How does a small protein hold on to a surface that mixes positive charge, exposed backbone and greasy side chains? Charges and backbone groups need partners to replace the water they lose, while nonpolar groups need a close fit. Our target, a putative peptidase from Algicola sagamiensis, presents all of these, and our binder has 69 residues to meet them. Every structure and binding effect here is predicted by computation, not measured in a laboratory.

Target sequence: MAKFGRASRERLYTCRSPLIVLFEEVIKVFDCSILCGSRNREEQDALFYMDPPRTRCKWPDSSHNVEEGKEGEEALSMAVDAAPYYAEMPHTRWDEDSLRRWYYFGGRVVEMARHLSIPIRWGGDWDMDTYVLDQKLMDLPHFELIP

Starting binder, our initial running best: QKEVSFKTVKEAMDYVEENFPDDYEAFKKAFPDELNDPEIDFSEPSDDSVVPDIALQMILAKNGIKVKQ

The predicted pose of the binder on its target:
């Protein structure tokens, strides 16, 4: 049974508890890595101002963003990025041949969330109509709580 | 586009250090905790090296290199 490594667990535990519960169940049945949890302003700006940008969102518009100095739930991310894990390099895969596994992974996460009664939105199906053919590769790792 | 493959994250790190040293210096500044962690072996498959690996893939892509599977 797969388990998160320390880095993935650290990232996951920067997220609100429903996301922690969800991905602790997902890892039991689907080997994956947590790529990102919370981002403060410095982290968000670094991604936004890269060439090319690594996020569409300027601080504080991302569901990953938490303000410095917040405590409790407000210090925890509303979103998590996760990816299928491959044992052979590259350990994440972003080519067109890998899209089937991305969508399979996204579907498994969404169904687990539904089973656990955790309302989420997934970047592979932003309008939640289960029609996924028009989604962007950049959005596939992204899962966020619906308030 | 030049294609390369790596068996390990360590191989990718060595390639970037040799071929794109300025980018490798930026990489080291971005991942000081991972690079200094004695529990992370970049020569072995590990969840703990996934985000460093993504960063290396980005450096390679920026420099015209495609990583083969």
């Amino acid at each position: 049974m797969a388990k998160f490594g320390r880095a993935s667990r650290e990232r996951l535990y920067t997220c609100r508890s429903p996301l922690i519960v969800l991905f602790e169940e997902v890892i039991k049945v689907f080997d994956c890595s947590i790529l990102c949890g919370s981002r403060n302003r410095e982290e968000q700006d670094a991604l936004f101002y890269m060439d090319p940008p690594r996020t569409r969102c300027k601080w504080p518009d991302s569901s990953h963003n938490v303000e410095e100095g917040k405590e409790g739930e407000e210090a925890l991310s509303m979103a998590v990025d996760a990816a299928p894990y491959y044992a052979e390099m590259p350990h994440t895969r972003w080519d067109e041949d890998s899209l089937r596994r991305w969508y399979y992974f996204g579907g498994r996460v969404v169904e687990m969330a539904r089973h656990l009664s955790i309302p989420i939105r997934w970047g592979g199906d932003w309008d939640m109509d289960t029609y996924v053919l028009d989604q962007k590769l950049m959005d596939l790792p992204h899962f966020e709580l619906i308030p | 586009q030049k294609e390369v493959s790596f068996k390990t994250v360590k191989e990718a790190m060595d390639y970037v250090e040799e071929n794109f040293p300025d980018d490798y210096e930026a990489f080291k500044k971005a991942f000081p905790d991972e690079l200094n962690d004695p529990e992370i072996d970049f020569s072995e498959p590990s969840d703990d090296s996934v985000v460093p690996d993504i960063a290396l893939q980005m450096i390679l892509a920026k420099n015209g290199i495609k990583v083969k599977q």

In trial 1, binder Gln57, on helix 4, only grazes the target's Pro90, Thr92 and Trp94. What does the mutation Q57W do?

Prediction: The variant scores far below the running best. It has no reliable binding pose, perhaps because the bulky indole cannot fit where a slender, polar amide sits.

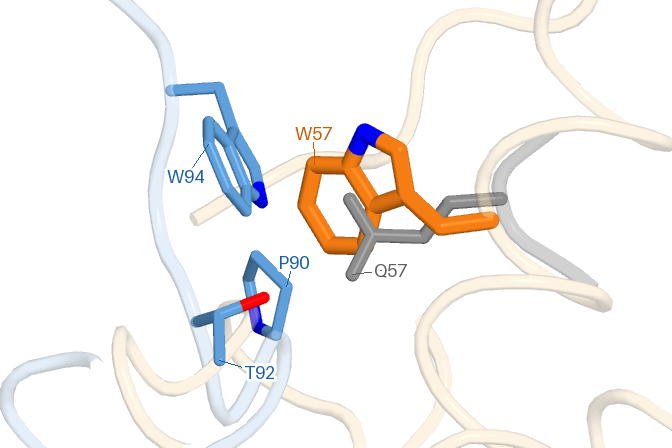
Q57W overlaid on the earlier pose near target Pro90, Thr92 and Trp94, with the old side chain gray, the new one orange and target residues blue. These views use one predicted model apiece and draw its polar contacts as dashes; the discussion ignores those that don't recur across predictions.

Binder Val9, on helix 1, rests against target Met89, while the binder's loop residue Pro45 brushes target Tyr85, Ala87 and His91. How does V9L+P45R fare?

Prediction: It is predicted to bind far worse. No convincing complex emerges, and we cannot tell which mutation is responsible.

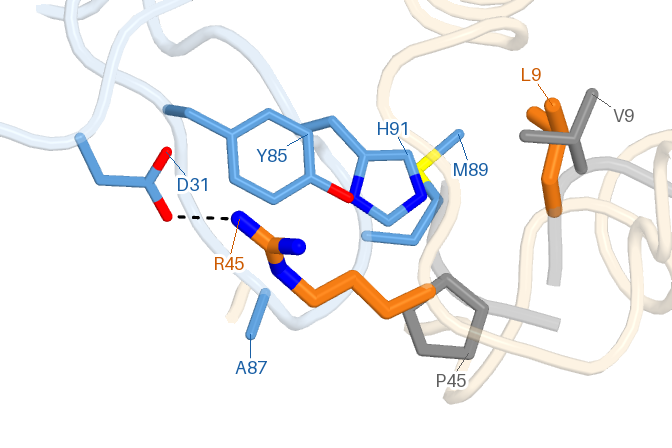
V9L+P45R with target Tyr85, Ala87, Met89 and His91.

Ser49, in the same binder loop, hardly reaches target His91. What happens when S49A removes its hydroxyl?

Prediction: The design scores far below the running best. Its placement becomes uncertain, which so faint a contact does not explain.

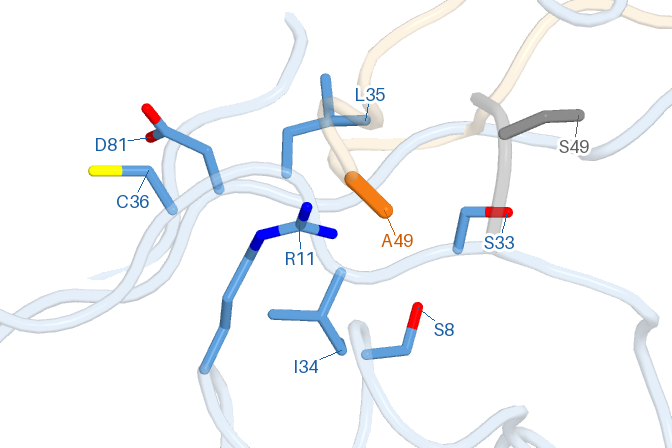
S49A overlaid on the earlier pose near target Ser8, Arg11, Ser33 and Leu35.

The binder's loop residue Asp37 forms a salt bridge with target Arg6. What comes of D37N, which keeps the shape and removes the charge?

Prediction: This variant is predicted to bind far worse. It finds no dependable pose, suggesting that the attraction to the arginine helps position the binder.

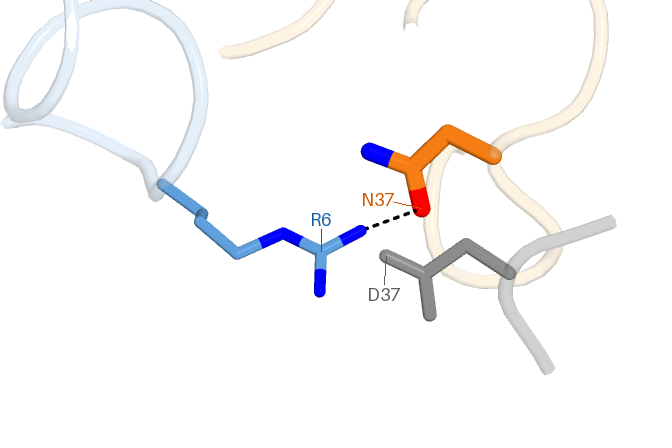
D37N beside target Arg6.

Return to binder Ser49 and its glancing contact with target His91. How does the long, positive side chain of S49R compare?

Prediction: It scores below the running best. Arg49 still only skims the histidine. Binder Asp53 gains packing on target His91, and binder Gln57 a hydrogen bond to target Thr92, so the contacts leave the decline unexplained.

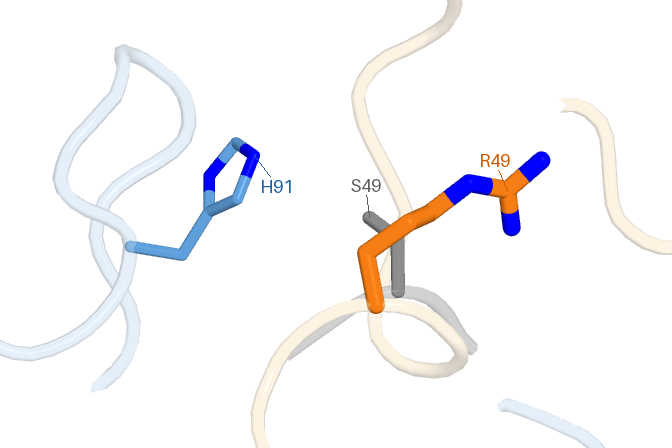
S49R beside target His91.

In the binder's loop, Ser46 makes a backbone hydrogen bond to target Tyr85. Asp47 lies against target Gly5 and hydrogen-bonds to its backbone and to target Ser8 and Ser33. What follows from S46L+D47N?

Prediction: The pair is predicted to bind far worse. No trustworthy pose remains. Asparagine may be a poorer acceptor for these target groups, but the leucine could also be responsible.

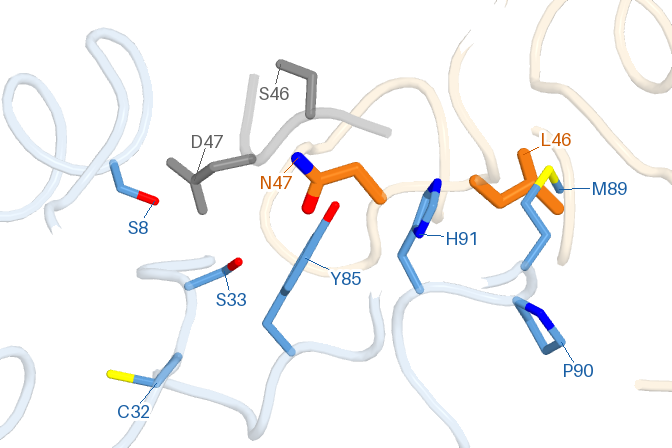
S46L+D47N overlaid on the earlier pose near target Ser8, Ser33 and Tyr85.

Binder Ala12, on helix 1, just reaches target Met89. What does A12M bring?

Prediction: It scores above the running best and replaces it. Met12 packs against target Met89, probably because a longer, flexible nonpolar chain spans the gap. Binder Pro45 also settles on target His91, although binder Asp53 and Gln69 give up hydrogen bonds.

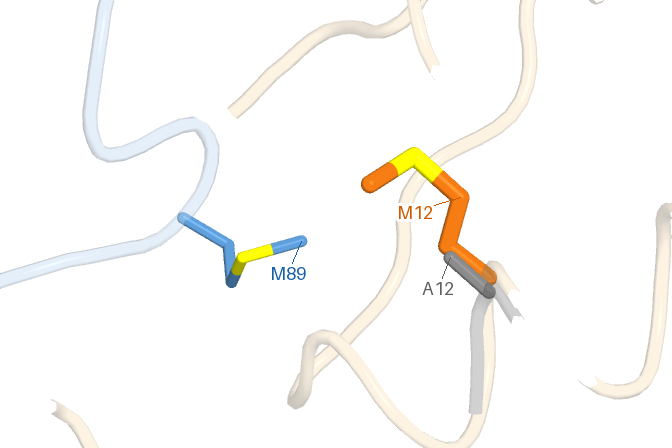
A12M beside target Met89.

With A12M carried forward, binder Val9 still leans on target Met89. What is the effect of V9F?

Prediction: The variant is predicted to bind far worse. Phe9 keeps the methionine contact and binder Asp53 regains its bond to the target's His91 backbone, but binder Pro45 leaves that histidine. In this setting, the ring may shift how the binder sits.

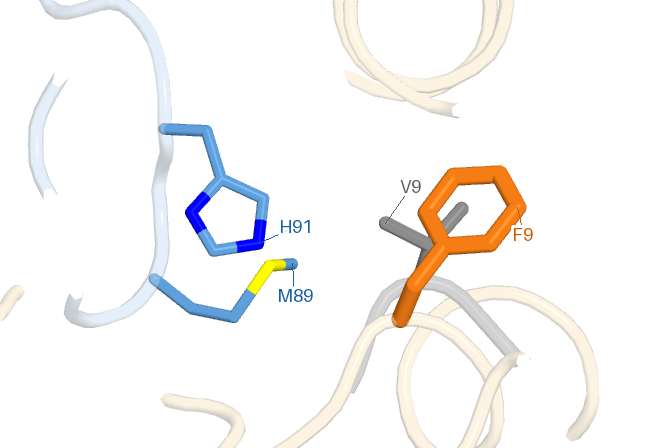
V9F with target Met89 and His91.

Binder Pro45 packs against target His91 in the running best. How does P45F change matters?

Prediction: It scores far below that design. The binding arrangement is no longer well defined, possibly because the loop depends on proline's compact, rigid ring.

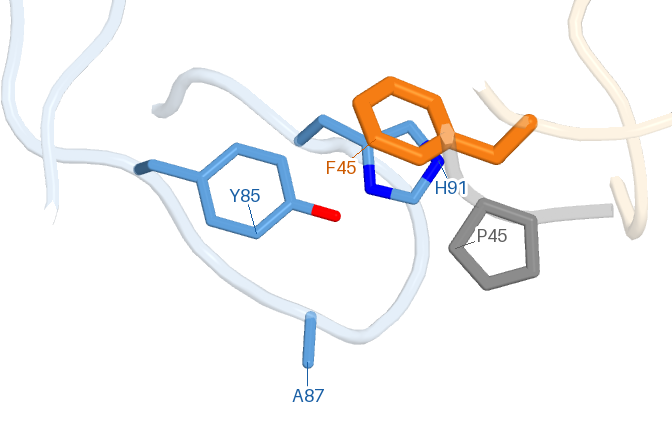
P45F with target Tyr85, Ala87 and His91.

Binder Val50, on helix 4, nestles against target Ser33 and Tyr85. What if V50T trades a methyl for a hydroxyl?

Prediction: The design is predicted to bind worse. Thr50 touches target Tyr85 and Thr92. New contacts appear elsewhere, but binder Asp47 loses its packing on target Gly5 and its bond to target Ser33, and binder Pro45 leaves target His91. This spot probably prefers a nonpolar group.

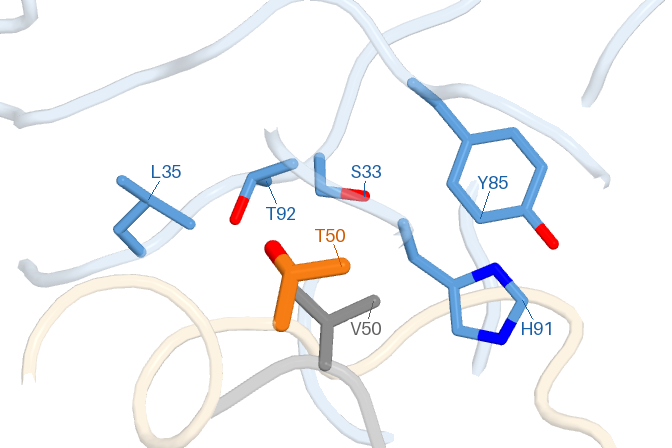
V50T with target Ser33, Leu35, Tyr85, His91 and Thr92.

The binder's loop residue Phe6 now only grazes target Met89, and Asp53, on binder helix 4, brushes target Met89 and His91. Where does F6M+D53S land?

Prediction: It scores far below the running best. Met6 remains marginal, Ser53 has no lasting contact, and binder Gln57, Met58 and Val67 lose contacts with target Thr92, Arg54 and Pro90, respectively. Either mutation could have loosened this flank.

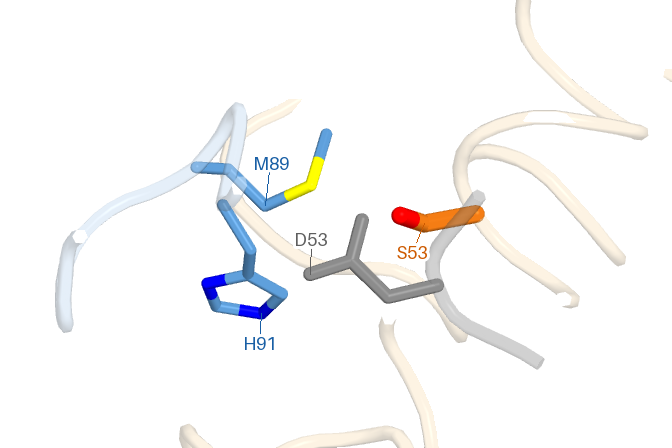
D53S with target Met89 and His91.

Binder Ser49 currently has no consistent target partner, and binder Asp53 sits at the fringe of target Met89 and His91. What should we expect of S49Y+D53E?

Prediction: The pair is predicted to bind better and becomes the running best. Tyr49 lies against target His91. Glu53 packs along target Met89, Pro90 and His91 and hydrogen-bonds to the backbone of target His91 and Thr92. Glutamate's extra methylene plausibly supplies the reach, though the mutations share the credit.

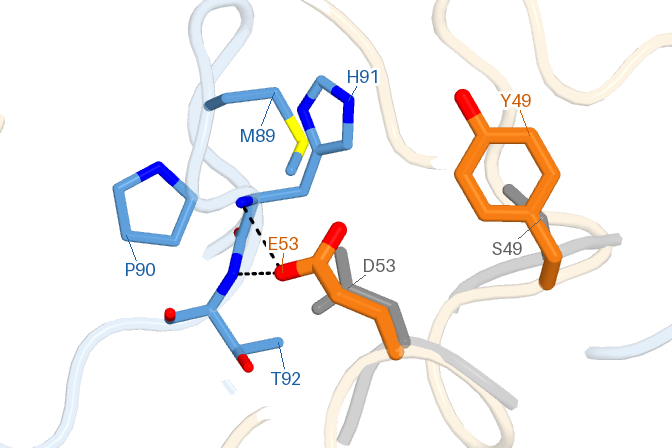
S49Y+D53E with target Met89, Pro90, His91 and Thr92.

In this new background, binder Pro45 still rests on target His91. What does P45L do?

Prediction: It scores below the running best. Leu45 contacts target Ala87 instead, binder Ser46 loses its bond to target Tyr85, and binder Tyr49 leaves target His91. Proline again seems to hold the loop in shape.

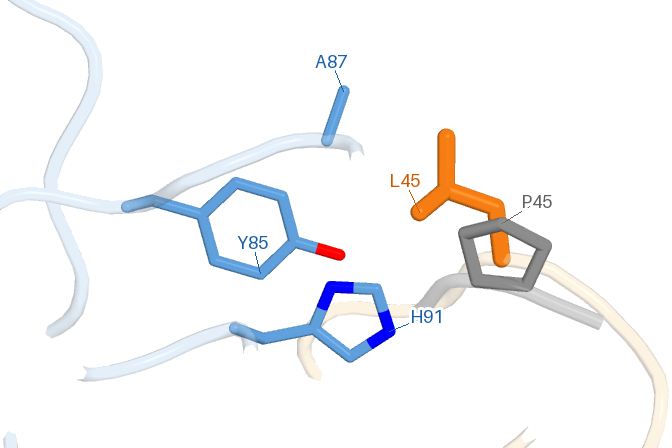
P45L with target Tyr85, Ala87 and His91.

Binder Gln57 now hydrogen-bonds to both the backbone and side chain of target Thr92. How does Q57D compare?

Prediction: It is predicted to bind far worse. Asp57 makes no persistent contact, binder Glu53 loses its bond to the target's Thr92 backbone, and binder Tyr49 slips off target His91. Aspartate is probably too short, cannot donate a hydrogen bond, and may repel Glu53.

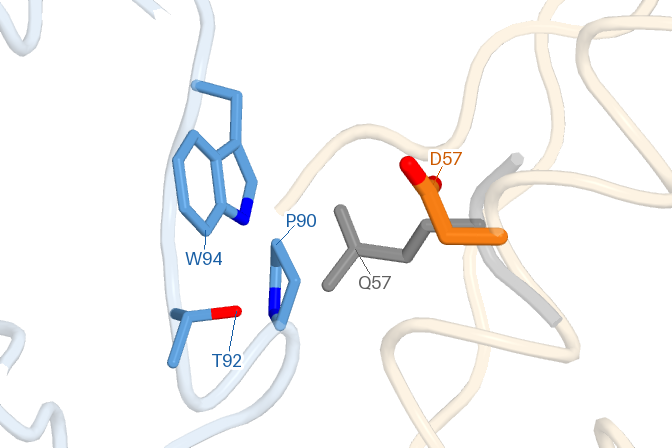
Q57D with target Pro90, Thr92 and Trp94.

Binder Tyr49 sets its ring against target His91. What happens with Y49K?

Prediction: The variant scores about level with the running best, so tyrosine stays. Lys49 has no regular partner and binder Pro45 leaves target His91, while binder Asp47 gains a bond to the target's Ser8 backbone. The ring seems dispensable here, hinting that Glu53 mattered more in their joint gain.

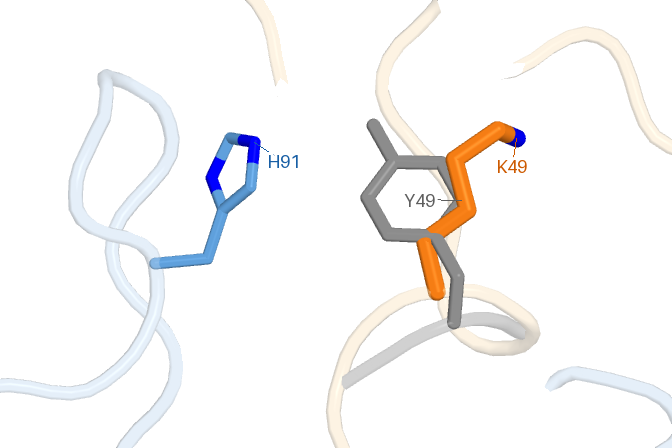
Y49K beside target His91.

Binder Val9 continues to touch target Met89. How does V9F fare with Tyr49 and Glu53 present?

Prediction: This time it is predicted to bind better, and it becomes the running best. Phe9 packs on target Met89, while binder Tyr49 and Glu53 gain hydrogen bonds to target His91 and Thr92, respectively. Aromatic rings suit methionine, but this one apparently helps only with S49Y+D53E in place, perhaps because they steady the neighboring contacts.

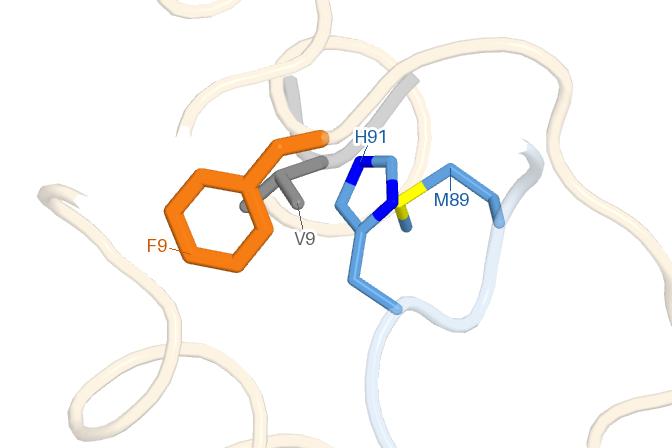
V9F with target Met89 and His91.

Binder Val67, on strand 2, contacts target Pro90. What does the extra carbon of V67I do?

Prediction: The design is predicted to bind about equally well, and valine is kept. Ile67 holds the same contact, and added packing by binder Asp47 on target Ser33 and binder Gln69 on target Pro90 brings no clear benefit. Either branched side chain seems adequate.

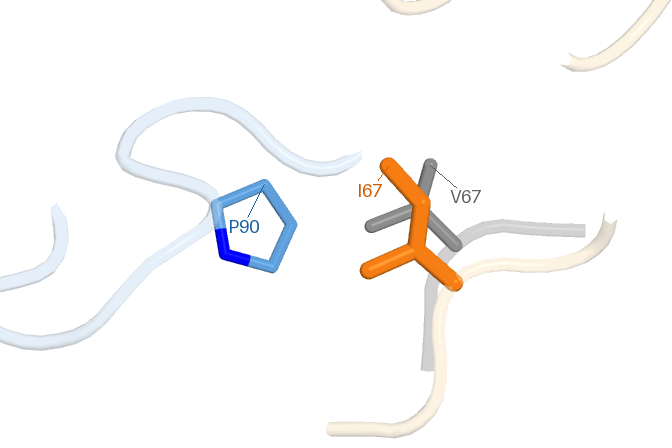
V67I beside target Pro90.

Binder Phe9 lies against target Met89. What comes of enlarging its ring with F9W?

Prediction: It scores far below the running best. Trp9 still meets the methionine, but binder Pro45 and Tyr49 both lose hold of target His91. The larger ring may push the binder's loop out of position.

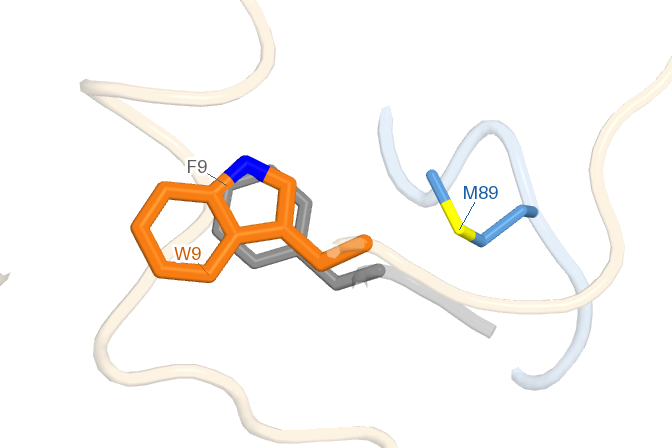
F9W beside target Met89.

The best design overall carries V9F+A12M+S49Y+D53E. It is predicted to bind far better than the starting binder, with a confidently modelled interface.

Final binder: QKEVSFKTFKEMMDYVEENFPDDYEAFKKAFPDELNDPEIDFSEPSDDYVVPEIALQMILAKNGIKVKQ

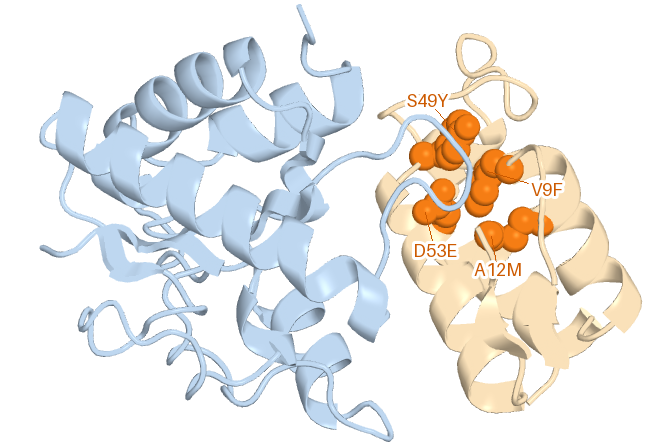
The final complex, with the target pale blue, the binder pale orange and side chains that differ from the start as orange spheres.

So what does this target want? At its Met89, the predictions favor nonpolar side chains of the right size: methionine at binder position 12 and phenylalanine at 9, the latter only in the design containing Tyr49 and Glu53. Along the target's His91 and Thr92, they favor polar side chains long enough to hydrogen-bond, as binder Glu53 and Gln57 do, with Pro45 shaping the adjacent binder loop. Binder position 49 accepts tyrosine or lysine alongside Glu53, and 67 accepts valine or isoleucine.

Around the target's Gly5 to Arg11, the models favor acidic partners: binder Asp37 and Glu34 pair with target Arg6 and Arg11, while binder Asp47 and Asp48 meet exposed backbone. Binder Val50, Val51 and Ile54 provide nonpolar packing across target Tyr85, Leu35 and Trp94, although of these only Val50 was varied.

The predictions argue against neutralizing binder Asp37, replacing Pro45 with larger residues, making position 50 polar, shortening Gln57 to aspartate, or putting tryptophan at 9 or 57. They also favor judging each mutation in its setting, since the same phenylalanine scores far below one running best and above another.